The binder covers a patch of beta strands at the C-terminal end of a YadA C-terminal domain-containing protein from Morganella. That surface is largely nonpolar and aromatic, with the target's last strand offering backbone for pairing.

Target sequence: MHLKKANITSNVATGNRKDIDQHTVKIEKNALDMLKNRQDLRGLENDLRETNERLDNGLAANAALNGLFQPYGIGKLNITAAMGGYNSTQAVAVGTGYRFNENIAMKTGVSYTGSNDVMYNMAVNLEW

Starting binder: NPPPPSGDRTLTVPFTGSDPEEFRRNFARLLRLARIGDEYVKRGDPDRGAEAARAELARFLAQ

This is the structural model for those sequences.
């Protein structure tokens, strides 16, 4: 009777230890997965911040380009400059254009933000 | 005698980008638009110049 009871208690203790070991492995894997998820989340936050900055830079740069004047004098080059902004981002643009006649002019410009990104614009204008 | 101003009709064809190769290609396209328009102005037909510019723009947008 005592040997049978001791064998049953030893088998239960071994089963509990095996279950504890399996749970420990799962807890460690879950902790590692949580760490990876936190790292991935920080990466996504940085990517989103960079994407928002590029969007703001592009919109500010485009706003600055929209401020550039077309040439008014026939047969003359002009030089024109403007600033634009979007949210907290500002851009400057410089451009030049040429009016061929009363009906046709062309302009081009470049804009700069606080980053290394450069945006260009060009246009032809017909009036009749 | 110059004709009366007809100045209420206008068409502007803009391009925007950041790629130097794209800039070179689009500059050549705009020069062609300008030459086409100037040719029609020299012929006294600026309305056909505007149609030619719209046709070239439609070609760009179909790409």
């Amino acid at each position: 009777m005592h040997l049978k009871k001791a064998n049953i208690t030893s088998n239960v203790a071994t089963g509990n230890r095996k279950d504890i070991d399996q749970h420990t492995v799962k807890i460690e894997k879950n902790a590692l997965d949580m760490l990876k998820n936190r790292q991935d989340l920080r990466g996504l936050e940085n990517d989103l911040r960079e994407t928002n900055e590029r969007l703001d830079n592009g919109l500010a740069a485009n706003a600055a380009l929209n401020g550039l004047f077309q040439p008014y004098g026939i047969g003359k080059l002009n030089i024109t400059a403007a600033m634009g902004g979007y949210n907290s981002t500002q851009a400057v643009a410089v451009g030049t254009g040429y009016r061929f006649n009363e009906n046709i002019a062309m302009k081009t410009g470049v804009s700069y933000t606080g980053s290394n990104d450069v945006m260009y614009n060009m246009a032809v204008n017909l009036e009749w | 005698n110059p004709p009366p101003p007809s100045g209420d009709r206008t068409l502007t064809v803009p391009f925007t980008g950041s790629d130097p190769e794209e800039f070179r290609r689009n500059f050549a396209r705009l020069l062609r638009l300008a030459r086409i328009g100037d040719e029609y102005v020299k012929r006294g037909d600026p309305d056909r110049g505007a149609e030619a510019a719209r046709a070239e723009l439609a070609r760009f947008l179909a790409q």

The binder's strand pairs with the target from Y120 to W128. Its first helix lies across Y120, M122, V124 and M106, and its second meets W128. Residues numbered 100 or above are the target's, and lower numbers are the binder's. All structures and binding effects here come from computation, with no experiment behind them.

## Position 22, first helix

Swapping E to K at position 22 leaves predicted binding about level. E22 rests against target Y120 and hydrogen bonds to it, whereas lysine only grazes the ring. N26 also loses its bond to Y120, but the F23 backbone gains one, which may compensate. The starting design remains the current lead.

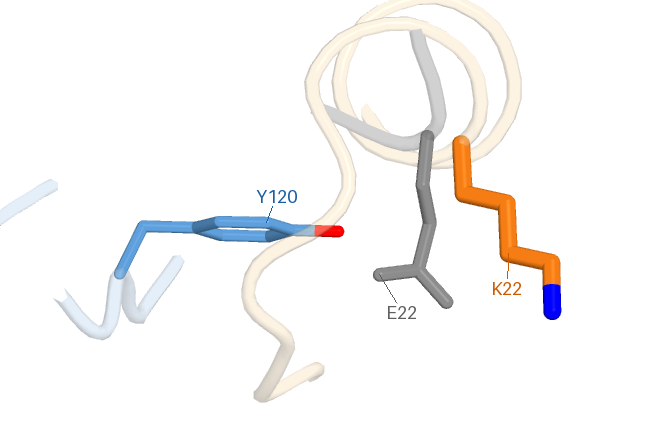
E to K at position 22 beside Y120, with the old side chain gray, the new one orange and target residues blue. Each close-up shows one of several predicted models, with close polar atoms joined by dashes; the description keeps to bonds found in a majority of the models.

## Position 53, second helix

With A to S at position 53, the variant ties in the prediction. Alanine just brushes target L126, while serine sits against I104. The strand gains hydrogen bonds to N121, but contacts with V124, Y120 and A123 drop away. This looks like an even trade, and alanine stays.

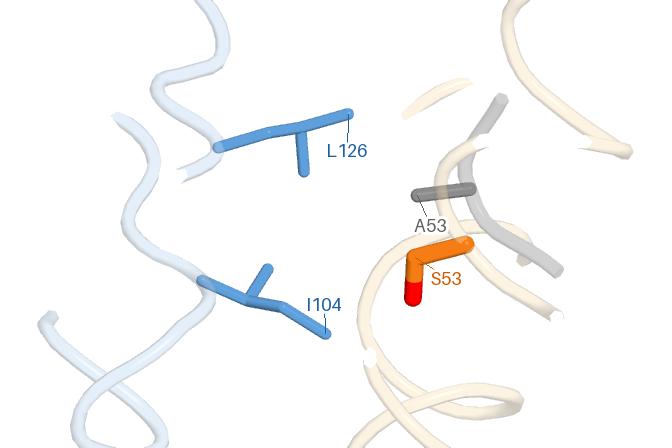
A to S at position 53 near target I104 and L126, with the old binder overlaid on the new pose.

## Position 18, loop

S to T at position 18 comes out ahead in the prediction. Serine, just past the binder's strand, hardly reaches target V118 and Y120. Threonine settles against M119, and its extra methyl group plausibly suits that greasy side chain. This variant becomes the current lead.

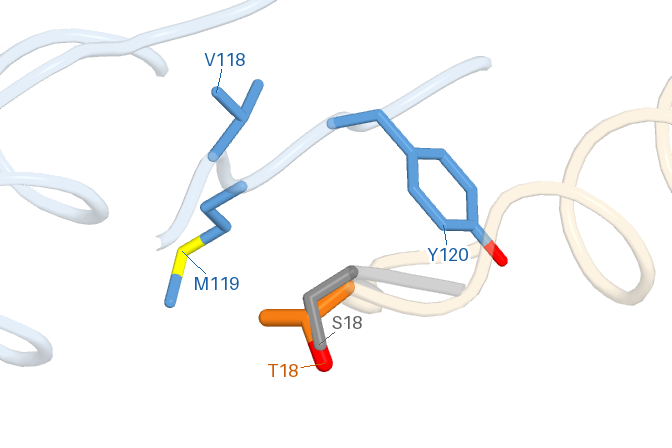
S to T at position 18, with target V118, M119 and Y120.

## Position 30, first helix

The swap of L to M at position 30 is superior by the score. Both residues touch target M106, M122, A123 and V124, so the contacts alone don't explain the gain. Unbranched, flexible methionine may simply fit this hydrophobic patch more closely. M30 joins T18 in the current lead.

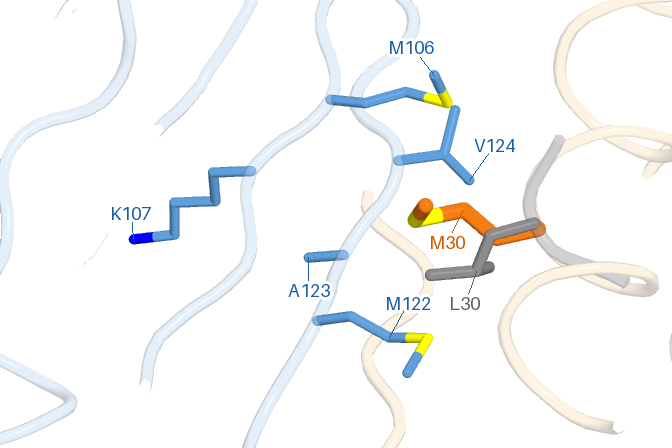
L to M at position 30, with target M106, K107, M122, A123 and V124.

## Position 9, strand

Changing R to W at position 9 makes a far poorer predicted binder. R9 pairs its backbone with target W128 and lays its side chain against that residue. With tryptophan, no reliable pose emerges, so there are no new contacts to read. A rigid, bulky ring may fit badly where a flexible chain can adapt. R9 is retained.

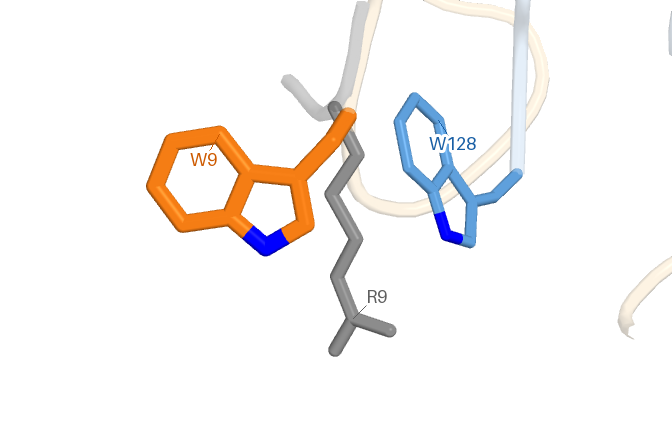
R to W at position 9, next to target W128.

## Position 50, second helix

A to W at position 50 comes out far behind in the prediction. Like alanine, tryptophan touches target W128, but nearby D47 loses its hydrogen bond to that residue. The large ring probably crowds the spot where this helix meets the target. The current lead keeps A50.

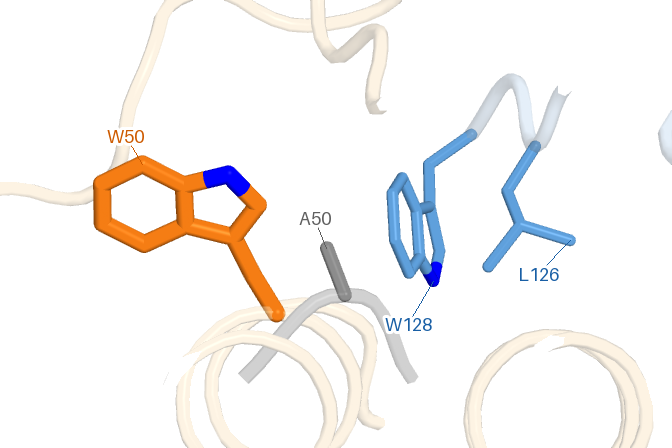
A to W at position 50, with target L126 and W128.

## Position 14, strand

Replacing P with A at position 14 gives a better predicted binder. Proline only skims target M122 and A123, while alanine sits against A123, although V13 gives up its packing against V124. Proline lacks a backbone NH and restricts strand geometry, so removing it may ease pairing. A14 is carried forward.

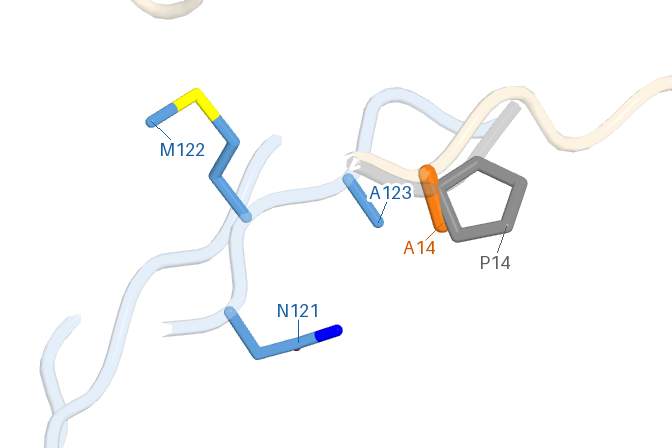
P to A at position 14, with target N121, M122 and A123.

## Position 23, first helix

F to Y at position 23 is neither superior nor inferior by the score. The ring still lies against target Y120 and M122, and the new hydroxyl hydrogen bonds to T108. That bond may only repay the cost of taking the hydroxyl out of water. F23 stays.

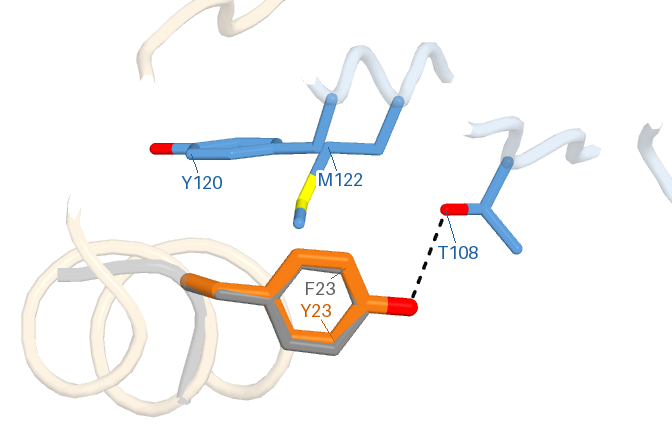
F to Y at position 23, with target T108, Y120 and M122.

## Position 26, first helix

The variant with N to E at position 26 is far inferior by the score. Glutamate keeps the contact with target M122 but loses the hydrogen bond to Y120, and M30 slips off A123. Earlier variants lose that bond without a penalty, so the likelier trouble is a longer charged side chain fitting poorly beside M122. The swap is dropped.

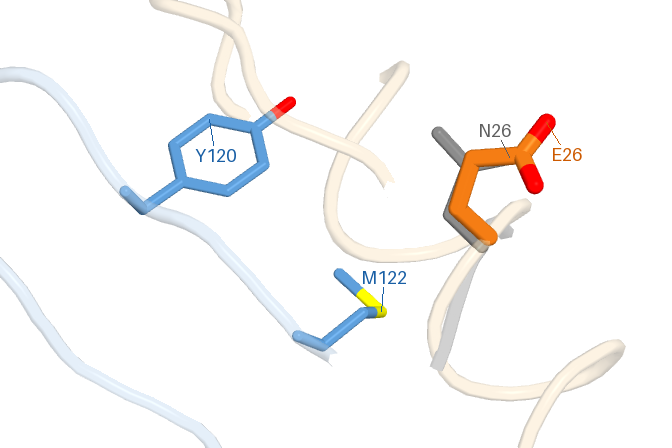
N to E at position 26, with target Y120 and M122.

## Position 53, second helix

A to I at position 53 comes out ahead in the prediction. Alanine has no lasting target contact in the current lead, and isoleucine only brushes L126. The L11 backbone also gains a hydrogen bond to target N125. The extra nonpolar bulk, which serine does not supply, may steady the helix and strand, though such light contact leaves the cause uncertain. I53 enters the current lead.

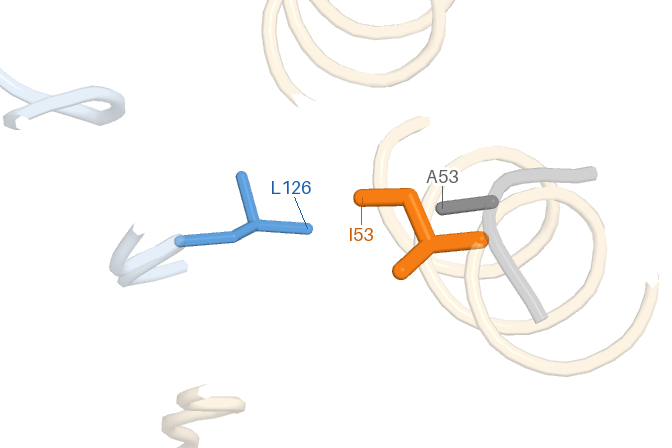
A to I at position 53, near target L126.

## Position 38, first helix

Predicted binding holds steady with D to N at position 38. Both side chains hydrogen bond to target N101, suggesting that a polar group serves here with or without a charge. D38 remains.

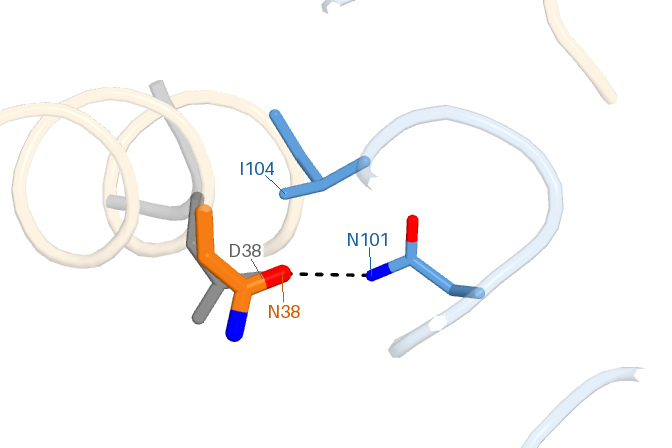
D to N at position 38, with target N101 and I104.

## Position 26, first helix

N to D at position 26 draws level in the prediction. Aspartate preserves both the hydrogen bond to target Y120 and the contact with M122, though E22 loses its own bond to Y120. Aspartate shares glutamate's charge but asparagine's length, so reach seems to matter more than charge here. N26 is kept.

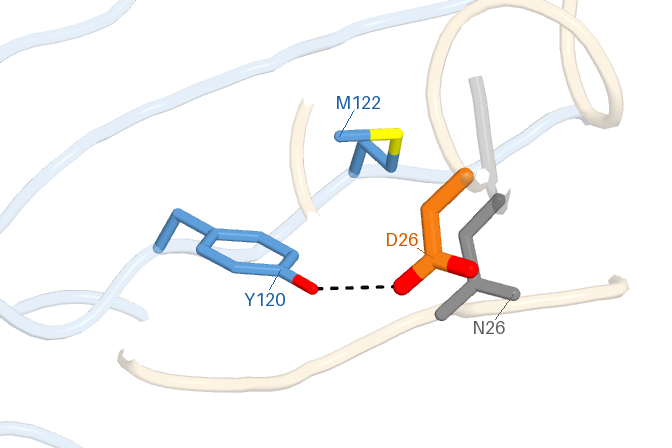
N to D at position 26, with target Y120 and M122.

## Position 3, N-terminal loop

P to A at position 3 yields a comparable predicted binder. Neither residue stays in contact with the target. The L11 backbone bond to N125 disappears at no evident cost, which cautions against crediting it for the gain with I53. The current lead is unchanged.

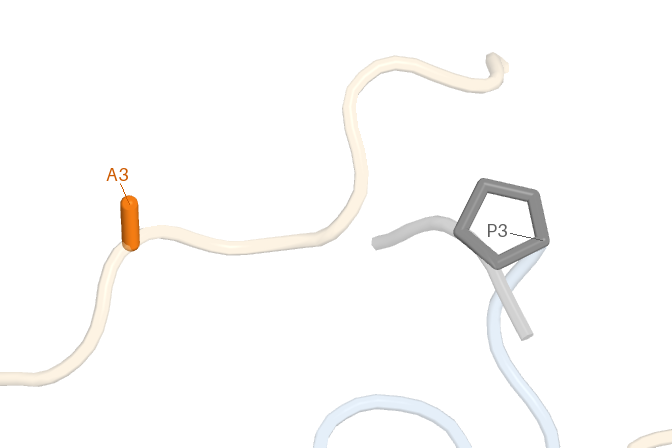
P to A at position 3, with the old binder overlaid on the new pose and no target residue near enough to draw.

## Position 13, strand

Swapping V to L at position 13 is inferior by the score. Backbone pairing with target V124 survives, but L11 loses its bond to N125 and A34 shifts from M106 to F100. Beta-branched valine favors a strand, and the larger leucine may nudge the neighboring helix. V13 stays.

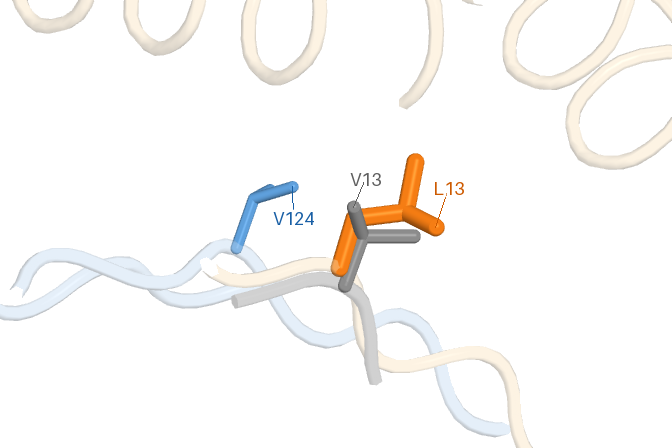
V to L at position 13, beside target V124.

## Position 10, strand

T to D at position 10 finishes about even in the prediction. Aspartate keeps threonine's hydrogen bond to target N125 while bringing a negative charge close to E127. Any repulsion appears mild or offset, and T10 is retained.

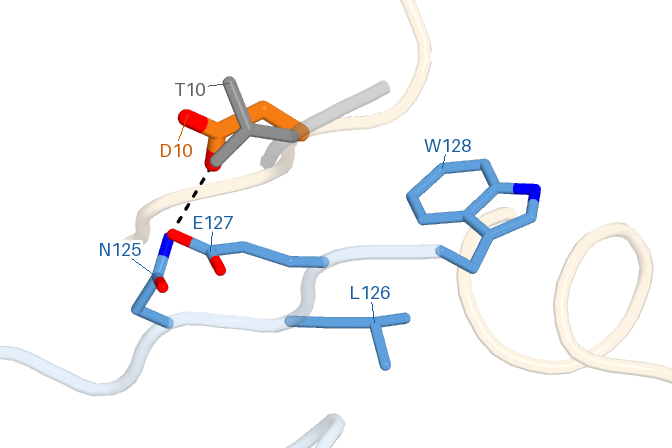
T to D at position 10, with target N125, L126, E127 and W128.

## Position 33, first helix

L to K at position 33 produces a much poorer predicted binder. Leucine rests on target V124, whereas lysine makes no sustained contact. M30 also leaves M106, and both E22 and N26 lose their bonds to Y120. A charge at this nonpolar site probably unsettles the helix along its length. L33 stays.

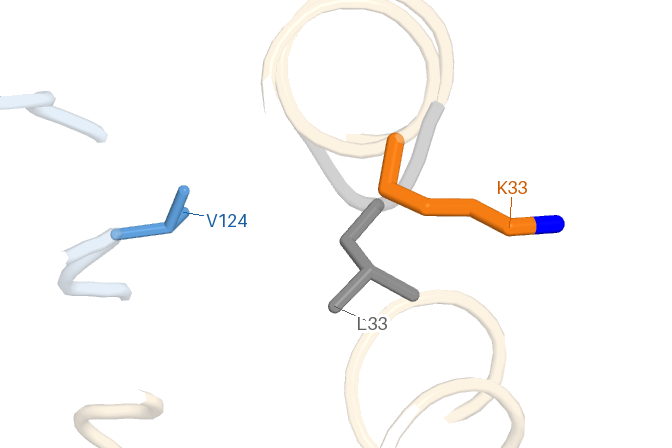
L to K at position 33, near target V124.

## Position 50, second helix

A to S at position 50 is on a par by the score. Serine touches target W128 as alanine does. Set beside the tryptophan variant, this suggests that small size matters more than polarity here. The swap is not adopted.

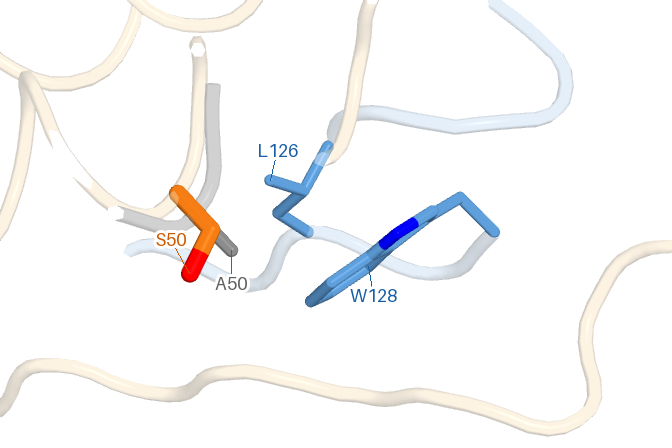
A to S at position 50, with target L126 and W128.

## The resulting design

The best design overall carries S to T at position 18, L to M at position 30, P to A at position 14 and A to I at position 53. It comes out far ahead of the start in the prediction, with a confidently modelled interface.

Final binder: NPPPPSGDRTLTVAFTGTDPEEFRRNFARMLRLARIGDEYVKRGDPDRGAEAIRAELARFLAQ

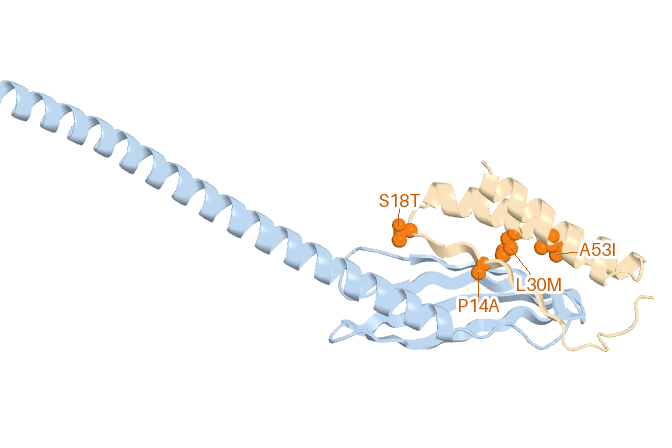
The whole final complex, with the target pale blue, the binder pale orange and side chains that differ from the start as orange spheres.

## What the predictions favor

The interface rests on backbone pairing from binder positions 9, 11, 13, 15 and 17 to target W128, L126, V124, M122 and Y120. Along this stretch, the predictions favor valine over leucine at 13, alanine over proline at 14, and threonine at 18 against M119.

The first helix supplies hydrophobic cover: an aromatic ring at 23 against Y120 and M122, methionine at 30 across the central patch, and leucine at 33 on V124. Position 26 suits a short hydrogen-bonding side chain, N or D. In the second helix, the predictions favor a small residue at 50 beside W128 and isoleucine at 53 near L126. Positions 3, 10, 22 and 38 tolerate the swaps tried.

The predictions argue most strongly against tryptophan at 9 or 50, glutamate at 26 and lysine at 33.